# Reading a minibinder's interface with a willow pectinesterase inhibitor domain

A methionine, with greasy side chains around it and charged ones beyond, sits in the middle of a helical site on a pectinesterase inhibitor domain-containing protein from willow (Salix). That protein is the target, and the binder is a 67-residue chain with three helices. Every structure and binding outcome here is predicted by computer, and none is measured.

Target sequence: MEDYGFCNRVFHENMESPEIDHVGLTAIAMEQTITNATSTHEYISDLLRRTTDQSLRNVLVACENAFGIVESSFGAAMQSFHRKEYDDMLKLEQVAPRAQASCETSFTAPPSPPNPLLERNREMRILITMAIVSGKEILKF

Starting binder: MSAFKKFFKAIKDYAKKFGVNPVATIQKYIEEIEDSADFLSPEQLEKLLESLFKLLIKILKKKKKKK

Folding the sequences together gives this model.
């Protein structure tokens, strides 16, 4: 086994770079995205238990699937993040925008039922975008 | 409290670990984003959030360098 202890100590001592600050902000963005997606997924499930209108139910089912995808993709992205595999993290995060947008689009297609998810989709869109932006900034560094 | 406001509370708490209080600096960005998110294109939202992120990094780097 080869011993490069001096080189390892030098690298570890220099890990206080601005990259660490980027990493911390990215972690916060991802944690908030996952928390919001989980909460909204559960909220949609609860709405489905209480909704009898078929047109609204059809959109809520699409949205339940969409938020499940956001949860799953960011869960996997968080695992890549913990392994410091930031390219893979960003690829996994990039799955979420289309999924979240499909829920919003489903409410605009006829018969266009009243949208109980308007604010939750806005928040999710902002959080997903922040996580992606912060991830891109890590890769620039 | 909205998810976005919870996110910025977490940022404030994180920034305090570096002796930084970014509240006044970022509050205008928070308000602009909350007021306009439904009207921004995806590219406009990304650009606004990129500007905010870069500002936060500058704030954190300034305090970290002084320590």
């Amino acid at each position: 086994m080869e011993d490069y202890g001096f080189c390892n100590r030098v690298f570890h001592e220099n890990m206080e770079s601005p990259e660490i600050d980027h990493v911390g902000l990215t972690a916060i963005a991802m944690e908030q995205t996952i928390t919001n997606a989980t909460s909204t997924h559960e909220y949609i499930s609860d709405l489905l238990r209480r909704t009898t209108d078929q047109s609204l139910r059809n959109v809520l089912v699409a949205c339940e699937n969409a938020f499940g995808i956001v949860e799953s993709s960011f869960g996997a992205a968080m695992q890549s993040f913990h392994r410091k595999e930031y390219d893979d993290m960003l690829k996994l995060e990039q799955v979420a925008p289309r999924a979240q947008a499909s829920c919003e689009t489903s409410f605009t297609a006829p018969p266009s039922p009243p949208n109980p998810l308007l604010e939750r989709n806005r928040e999710m869109r902002i959080l997903i975008t922040m996580a992606i932006v912060s991830g891109k900034e890590i890769l620039k560094f | 409290m909205s998810a976005f406001k919870k996110f910025f509370k977490a940022i404030k708490d994180y920034a305090k670990k570096f002796g930084v209080n970014p509240v006044a600096t970022i509050q205008k960005y928070i308000e602009e984003i909350e007021d306009s998110a439904d009207f921004l294109s995806p590219e406009q939202l990304e650009k606004l959030l990129e500007s905010l992120f870069k500002l936060l990094i500058k704030i954190l780097k300034k305090k970290k360098k002084k320590k």

Each round alters the parent sequence, meaning the best binder so far, and is compared with it.

## Round 1: A10K

What's the verdict on A10K?

Result: Unfavourable, with weaker predicted binding. Ala10, on the binder's first helix, only grazes target Ile28 and Gln32. Lysine also brushes target Glu31 but forms no salt bridge, so its charge seems to earn little.

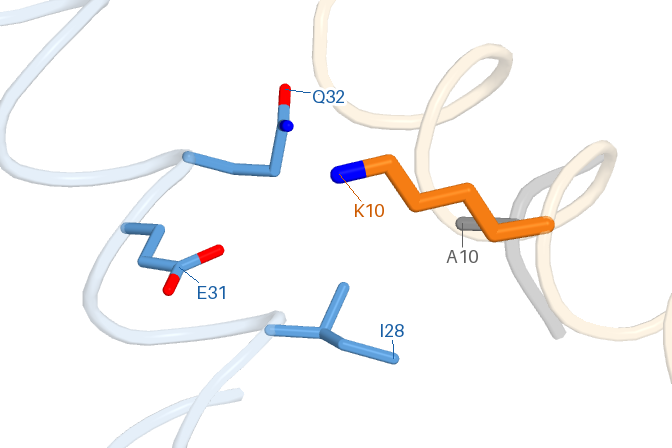
A10K beside target Ile28, Glu31 and Gln32, with the old side chain gray, the new one orange and target residues blue. Dashes in these pictures mark polar contacts in a single prediction; the discussion ignores those that don't recur across predictions.

## Round 2: E34D/L40M/P42D

Does E34D/L40M/P42D reduce the binder's affinity for the target?

Result: No, it raises the predicted affinity, and all three changes enter the parent sequence. None of the old residues holds a steady target contact. Now Asp34 in the second helix has a backbone hydrogen bond with target Arg122, and Met40 in the loop has one with target Arg125. Asp42, in the third helix, replaces binder Asp38 as the salt-bridge partner of Arg125. Better anchoring of these arginines is a plausible cause, though no single change can take the credit.

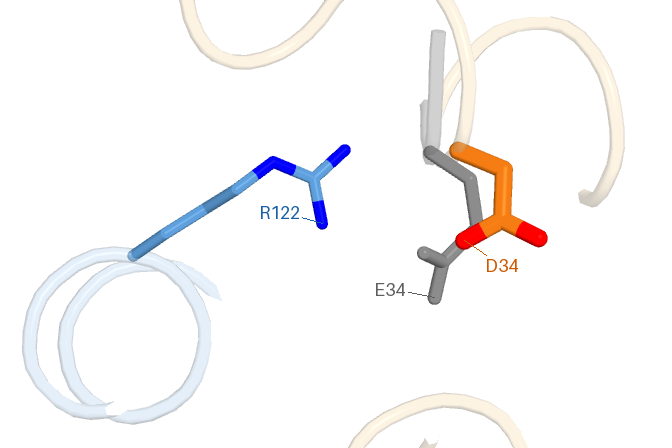
E34D beside target Arg122.

## Round 3: L45F

Would L45F strengthen how the binder grips the target?

Result: No, the predicted grip is far weaker. Leu45, in the binder's third helix, nestles against target Arg125, Ile126 and Thr129. With phenylalanine, no reliable placement of the binder emerges, perhaps because the rigid ring cannot fit that space.

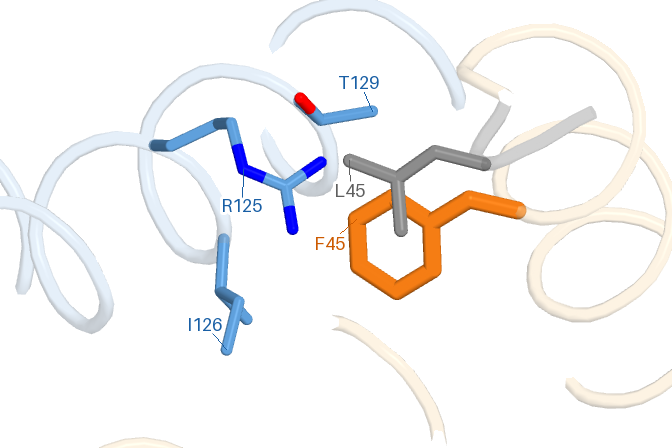
L45F with target Arg125, Ile126 and Thr129.

## Round 4: A24E

What's the verdict on A24E?

Result: Unfavourable, as modelled binding weakens. Neither residue at this second-helix position keeps a target contact. Binder Tyr14 trades target Gly24 and Leu25 for Met15 and Ile20, but the contacts do not explain why.

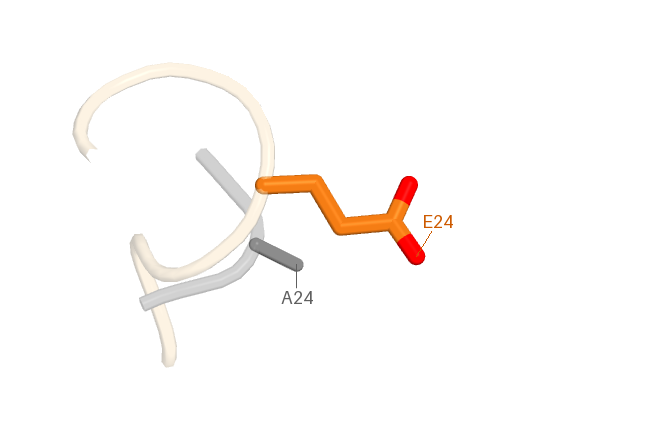
A24E, with no target residue near enough to draw.

## Round 5: S2T/Y14R/F53L

Does S2T/Y14R/F53L reduce affinity for the target?

Result: Yes, predicted affinity drops sharply. Near the binder's N-terminus, Thr2 gains a hydrogen bond to target Glu123. However, Arg14 exchanges tyrosine's contacts with target Gly24, Leu25 and Ile28 for Ile20, while Leu53 in the third helix loses target His22, Leu25 and Glu137. Removing both rings may outweigh the new bond, but this round cannot separate the effects.

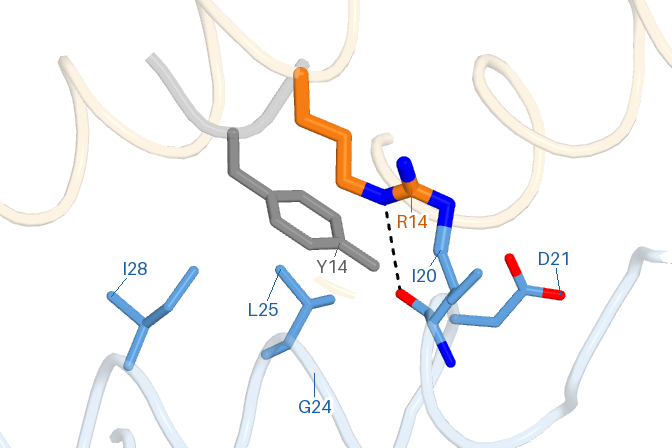
Y14R with target Ile20, Gly24, Leu25 and Ile28.

## Round 6: D34S

Would D34S strengthen the binder's grip?

Result: No, it greatly weakens the modelled grip. The backbone hydrogen bonds linking binder positions 33 and 34 to target Arg122 both vanish. Aspartate may help position this stretch, although the starting glutamate also lacks these bonds, so charge alone seems insufficient.

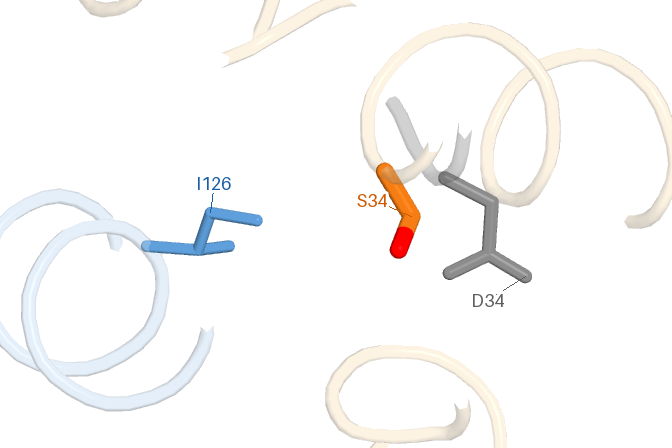
D34S near target Ile126, with the old binder overlaid on the new pose.

## Round 7: A37T

What's the verdict on A37T?

Result: Strongly unfavourable for predicted binding. Like alanine, threonine in the binder's second helix touches target Ile126 and keeps a backbone hydrogen bond with target Arg125. Yet several first-helix contacts disappear. The branched side chain may nudge the binder out of place, though local contacts show no cause.

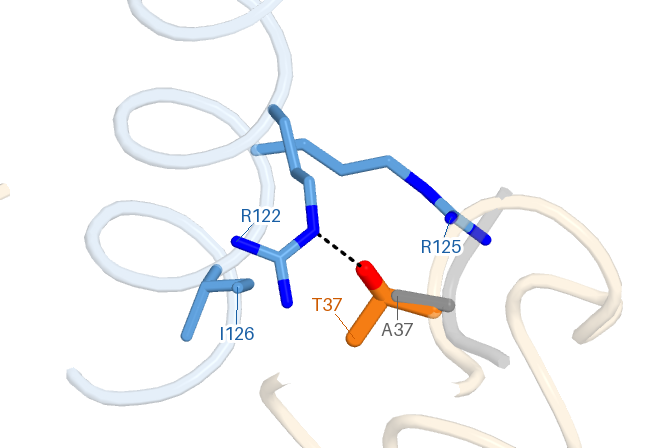
A37T with target Arg122, Arg125 and Ile126.

## Round 8: I57M

Does I57M reduce affinity for the target?

Result: Yes, by a large predicted margin. In the binder's third helix, methionine keeps isoleucine's contacts with target Asp21, His22 and Leu25 and adds Ile20. Meanwhile, the first helix rearranges its contacts, with binder Ile11 leaving target Ile28. Compact isoleucine may seat the helices better than a long, flexible chain.

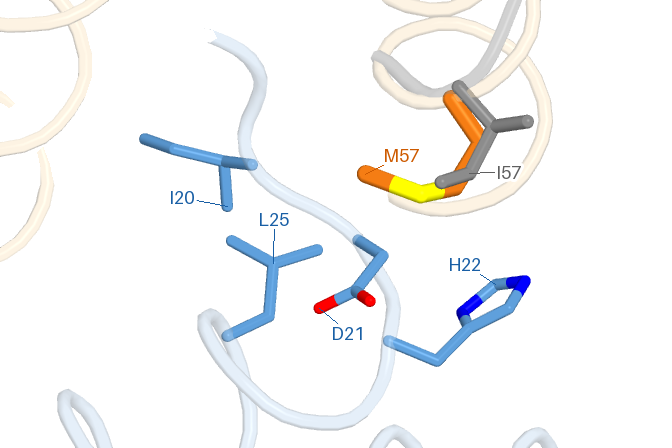
I57M with target Ile20, Asp21, His22 and Leu25.

## Round 9: Y14W

Would Y14W tighten the binder's hold?

Result: No, the predicted hold loosens. Tryptophan keeps target Gly24 and Ile28 but swaps Leu25 for Ile20, and binder Phe53 loses target His22 and Glu137. The larger ring appears to fit less well than tyrosine.

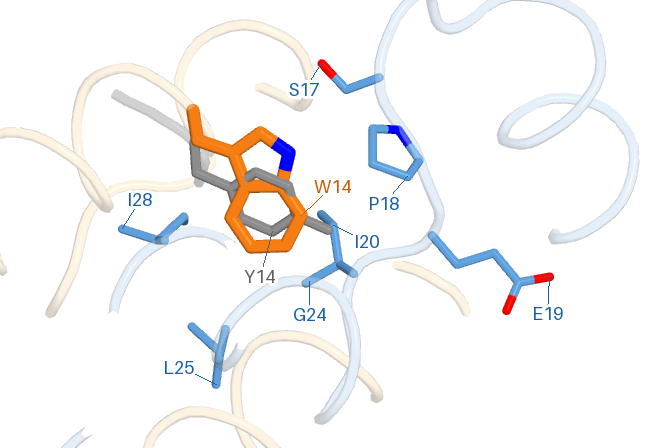
Y14W with target Ile20, Gly24, Leu25 and Ile28.

## Round 10: F7L

What's the verdict on F7L?

Result: Favourable: predicted binding improves, and the change joins the parent sequence. In the binder's first helix, leucine retains target Ile28, Gln32 and Leu127 while giving up Ala29 and Met130. Lost contacts do not explain a gain, but a smaller hydrophobic side chain may settle more easily between the target's helices.

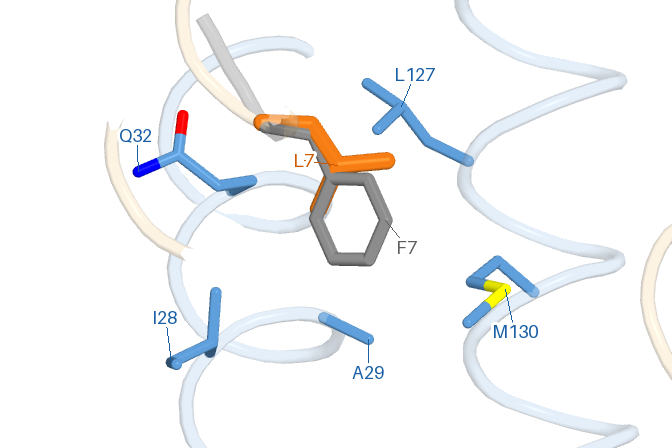
F7L with target Ile28, Ala29, Gln32, Leu127 and Met130.

## Round 11: I11A

Does I11A reduce affinity for the target?

Result: Yes, computed affinity falls steeply. Binder Ile11 rests against target Leu25, which alanine does not reach. The binder shifts, and its Ala3 loses target Asn36 and Glu123, suggesting that isoleucine props up the first helix.

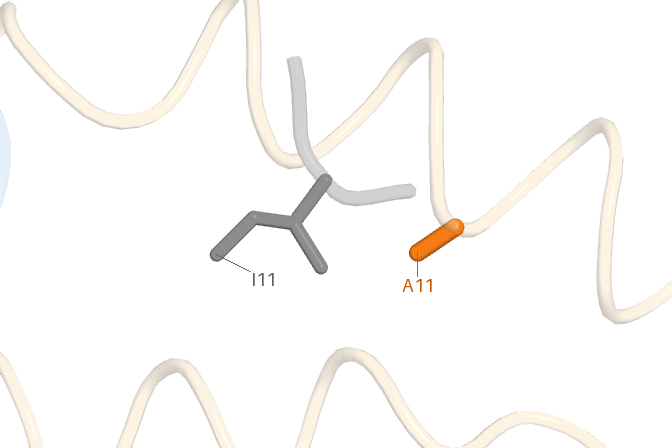
I11A, with the old binder overlaid on the new pose and no target residue near enough to draw.

## Round 12: L60R

Would L60R strengthen the binder's grip?

Result: No, the expected grip is much weaker. Leu60, late in the binder's third helix, lies against target Asp21 and Leu25. Arginine moves to target Pro18, Glu19 and Ile20 without forming a salt bridge, and the binder shifts. A charged group seems a poor substitute beside Leu25.

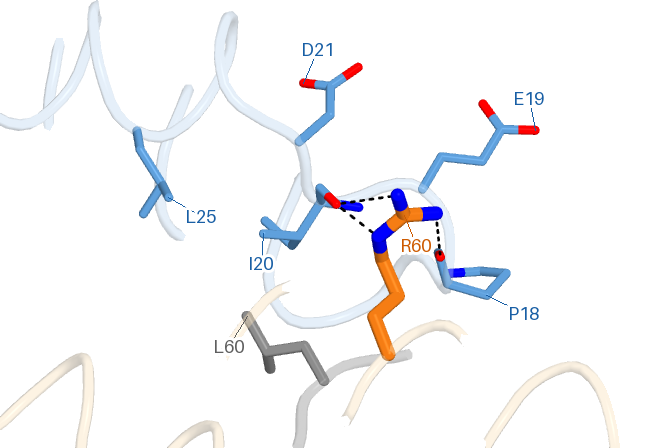
L60R with target Pro18, Glu19, Ile20, Asp21 and Leu25.

## Round 13: A10K/F53L/L60I

What's the verdict on A10K/F53L/L60I?

Result: Very unfavourable for predicted binding, with no dependable bound arrangement. Binder Phe53 and Leu60 both touch target Leu25 in the parent sequence, so reshaping them together may undermine that patch. A10K already fared badly alone, and the blame cannot be divided.

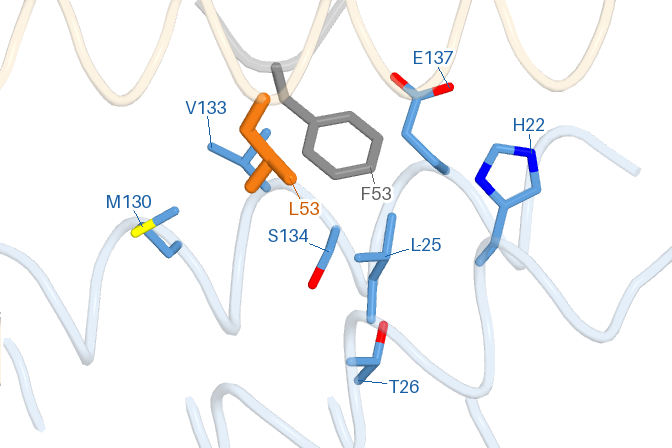
F53L with target His22, Leu25, Met130, Ser134 and Glu137.

## Round 14: Y14T/I33V/A37S

Does Y14T/I33V/A37S reduce affinity for the target?

Result: Yes, the predicted loss is large, and the binder cannot be placed with confidence. Y14T removes the ring covering target Gly24, Leu25 and Ile28, while I33V shortens one neighbour of target Ile126 and A37S makes another polar. Hydrophobic packing may suffer in both regions, but no change is isolated.

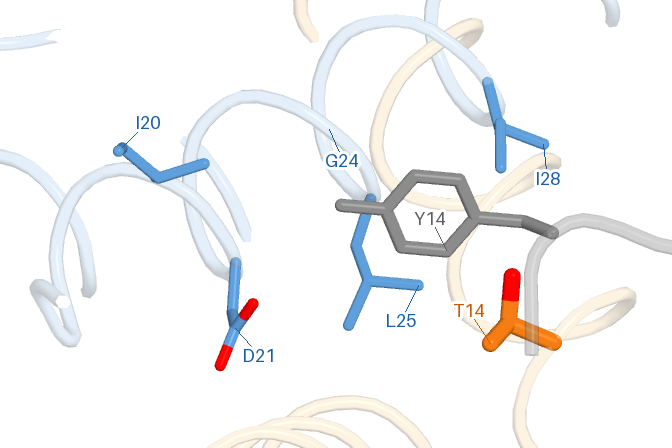
Y14T with target Gly24, Leu25 and Ile28, the variant overlaid on the earlier pose.

## Round 15: F53L

Would F53L alone strengthen the binder's grip?

Result: No, it weakens the predicted grip. Phenylalanine spans two target helices, from His22 and Leu25 to Met130, Ser134 and Glu137. Leucine keeps most of these and adds Val133 but loses His22, so the ring's reach probably matters.

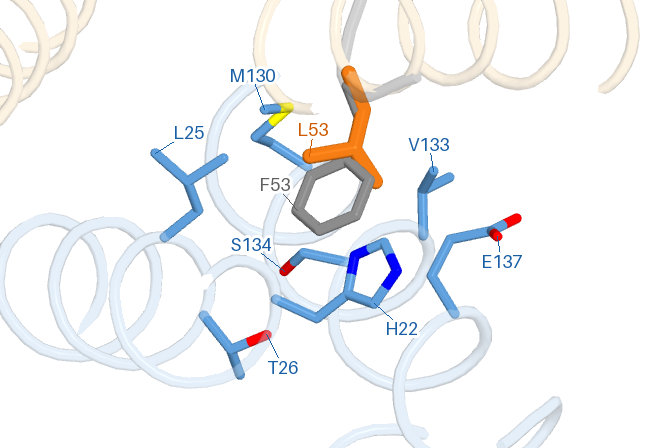
F53L with target His22, Leu25, Met130, Val133, Ser134 and Glu137.

## Round 16: Y14R

What's the verdict on Y14R alone?

Result: Unfavourable, with far weaker predicted binding. Arginine touches target Ile20 and Ile28 but abandons Gly24 and Leu25, and binder Lys64 loses its salt bridge to target Asp21. As with tryptophan, leaving Leu25 accompanies a loss, suggesting that tyrosine's shape suits this surface.

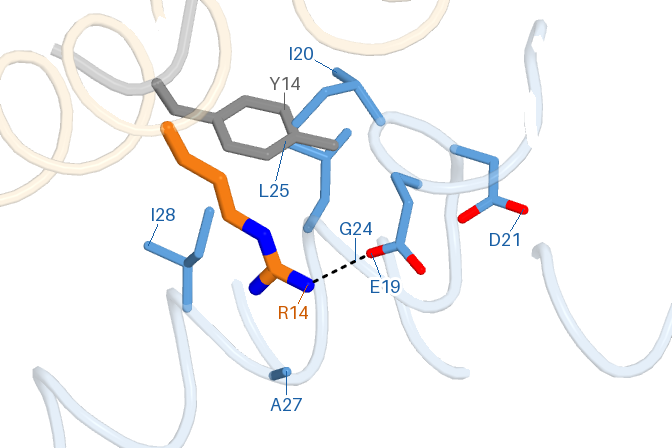
Y14R with target Ile20, Asp21, Gly24, Leu25 and Ile28.

## Round 17: S41Y

Does S41Y reduce affinity for the target?

Result: Yes, modelled affinity is much lower. Ser41, in the loop before the binder's third helix, has a backbone hydrogen bond with target Arg125. Tyrosine merely skims that arginine, perhaps because its bulk disturbs the turn.

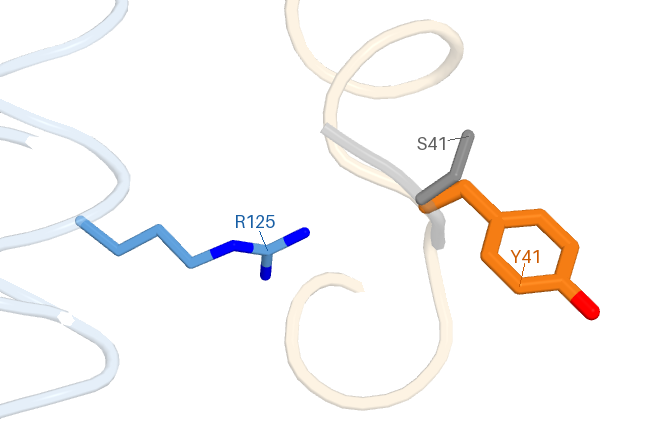
S41Y beside target Arg125.

## Round 18: D42T/F53L/L56V

Would D42T/F53L/L56V strengthen the binder's hold?

Result: No, the predicted hold weakens greatly. Thr42 cannot keep aspartate's salt bridge to target Arg125, Leu53 loses target His22 and Glu137, and position 56 still only brushes target Leu25. Salt bridges from binder Glu46 and Glu50 to target Lys136 and Lys140 also break. The loss exceeds that of F53L alone, implicating one or both of its companions.

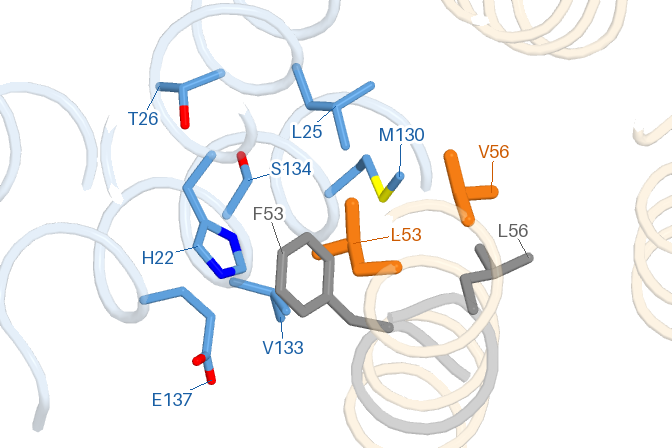
F53L and L56V with target His22, Leu25, Met130 and Glu137.

## Round 19: K64R

What's the verdict on K64R?

Result: Favourable: binding is predicted to improve, and the change is kept. Near the end of the binder's third helix, both residues form a salt bridge with target Asp21. That shared contact leaves the gain unexplained, though arginine's forked tip may hold a carboxylate more securely.

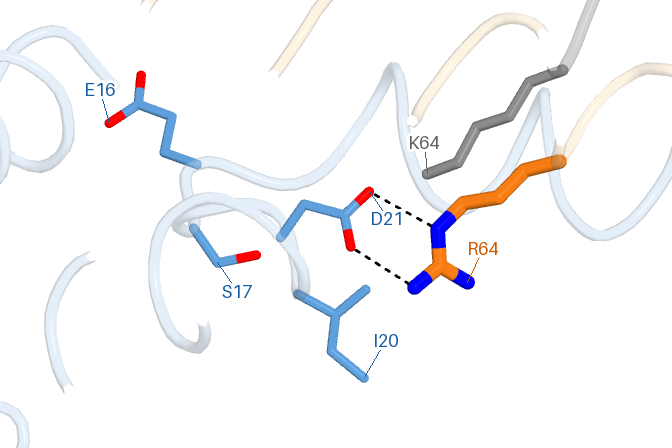
K64R with target Glu16, Ser17, Ile20 and Asp21.

## What this target wants from a binder

The best design carries F7L/E34D/L40M/P42D/K64R and is predicted to bind far better than the start, with a confidently modelled interface. In it, binder Leu7 also reaches target Ala29 and Met130, and binder Tyr14 hydrogen-bonds to target Asp21.

Final binder: MSAFKKLFKAIKDYAKKFGVNPVATIQKYIEEIDDSADFMSDEQLEKLLESLFKLLIKILKKKRKKK

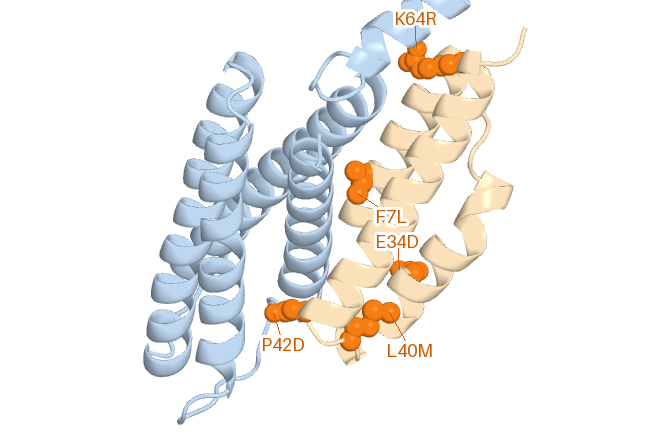
The final complex, with the target pale blue, the binder pale orange and side chains that differ from the start as orange spheres.

The predictions favour closely fitted hydrophobic side chains over target Leu25, Ile28, Ile126 and Met130. On the binder, that means leucine at 7, 45 and 60, isoleucine at 11 and 57, tyrosine at 14, phenylalanine at 53 and a small alanine at 37.

Around that core, they favour binder Asp34, Ser41 and Asp42 beside target Arg122 and Arg125, where backbone hydrogen bonds accompany salt bridges, and binder Arg64 opposite target Asp21. The evidence for Asp42 comes only from combined changes.

The predictions disfavour extra bulk at binder positions 37, 41 and 45, smaller side chains at 11 and 53, positive charge at 10, 14 and 60, and glutamate at 24. As positions 7 and 57 suggest, fit counts for more than touching additional target residues.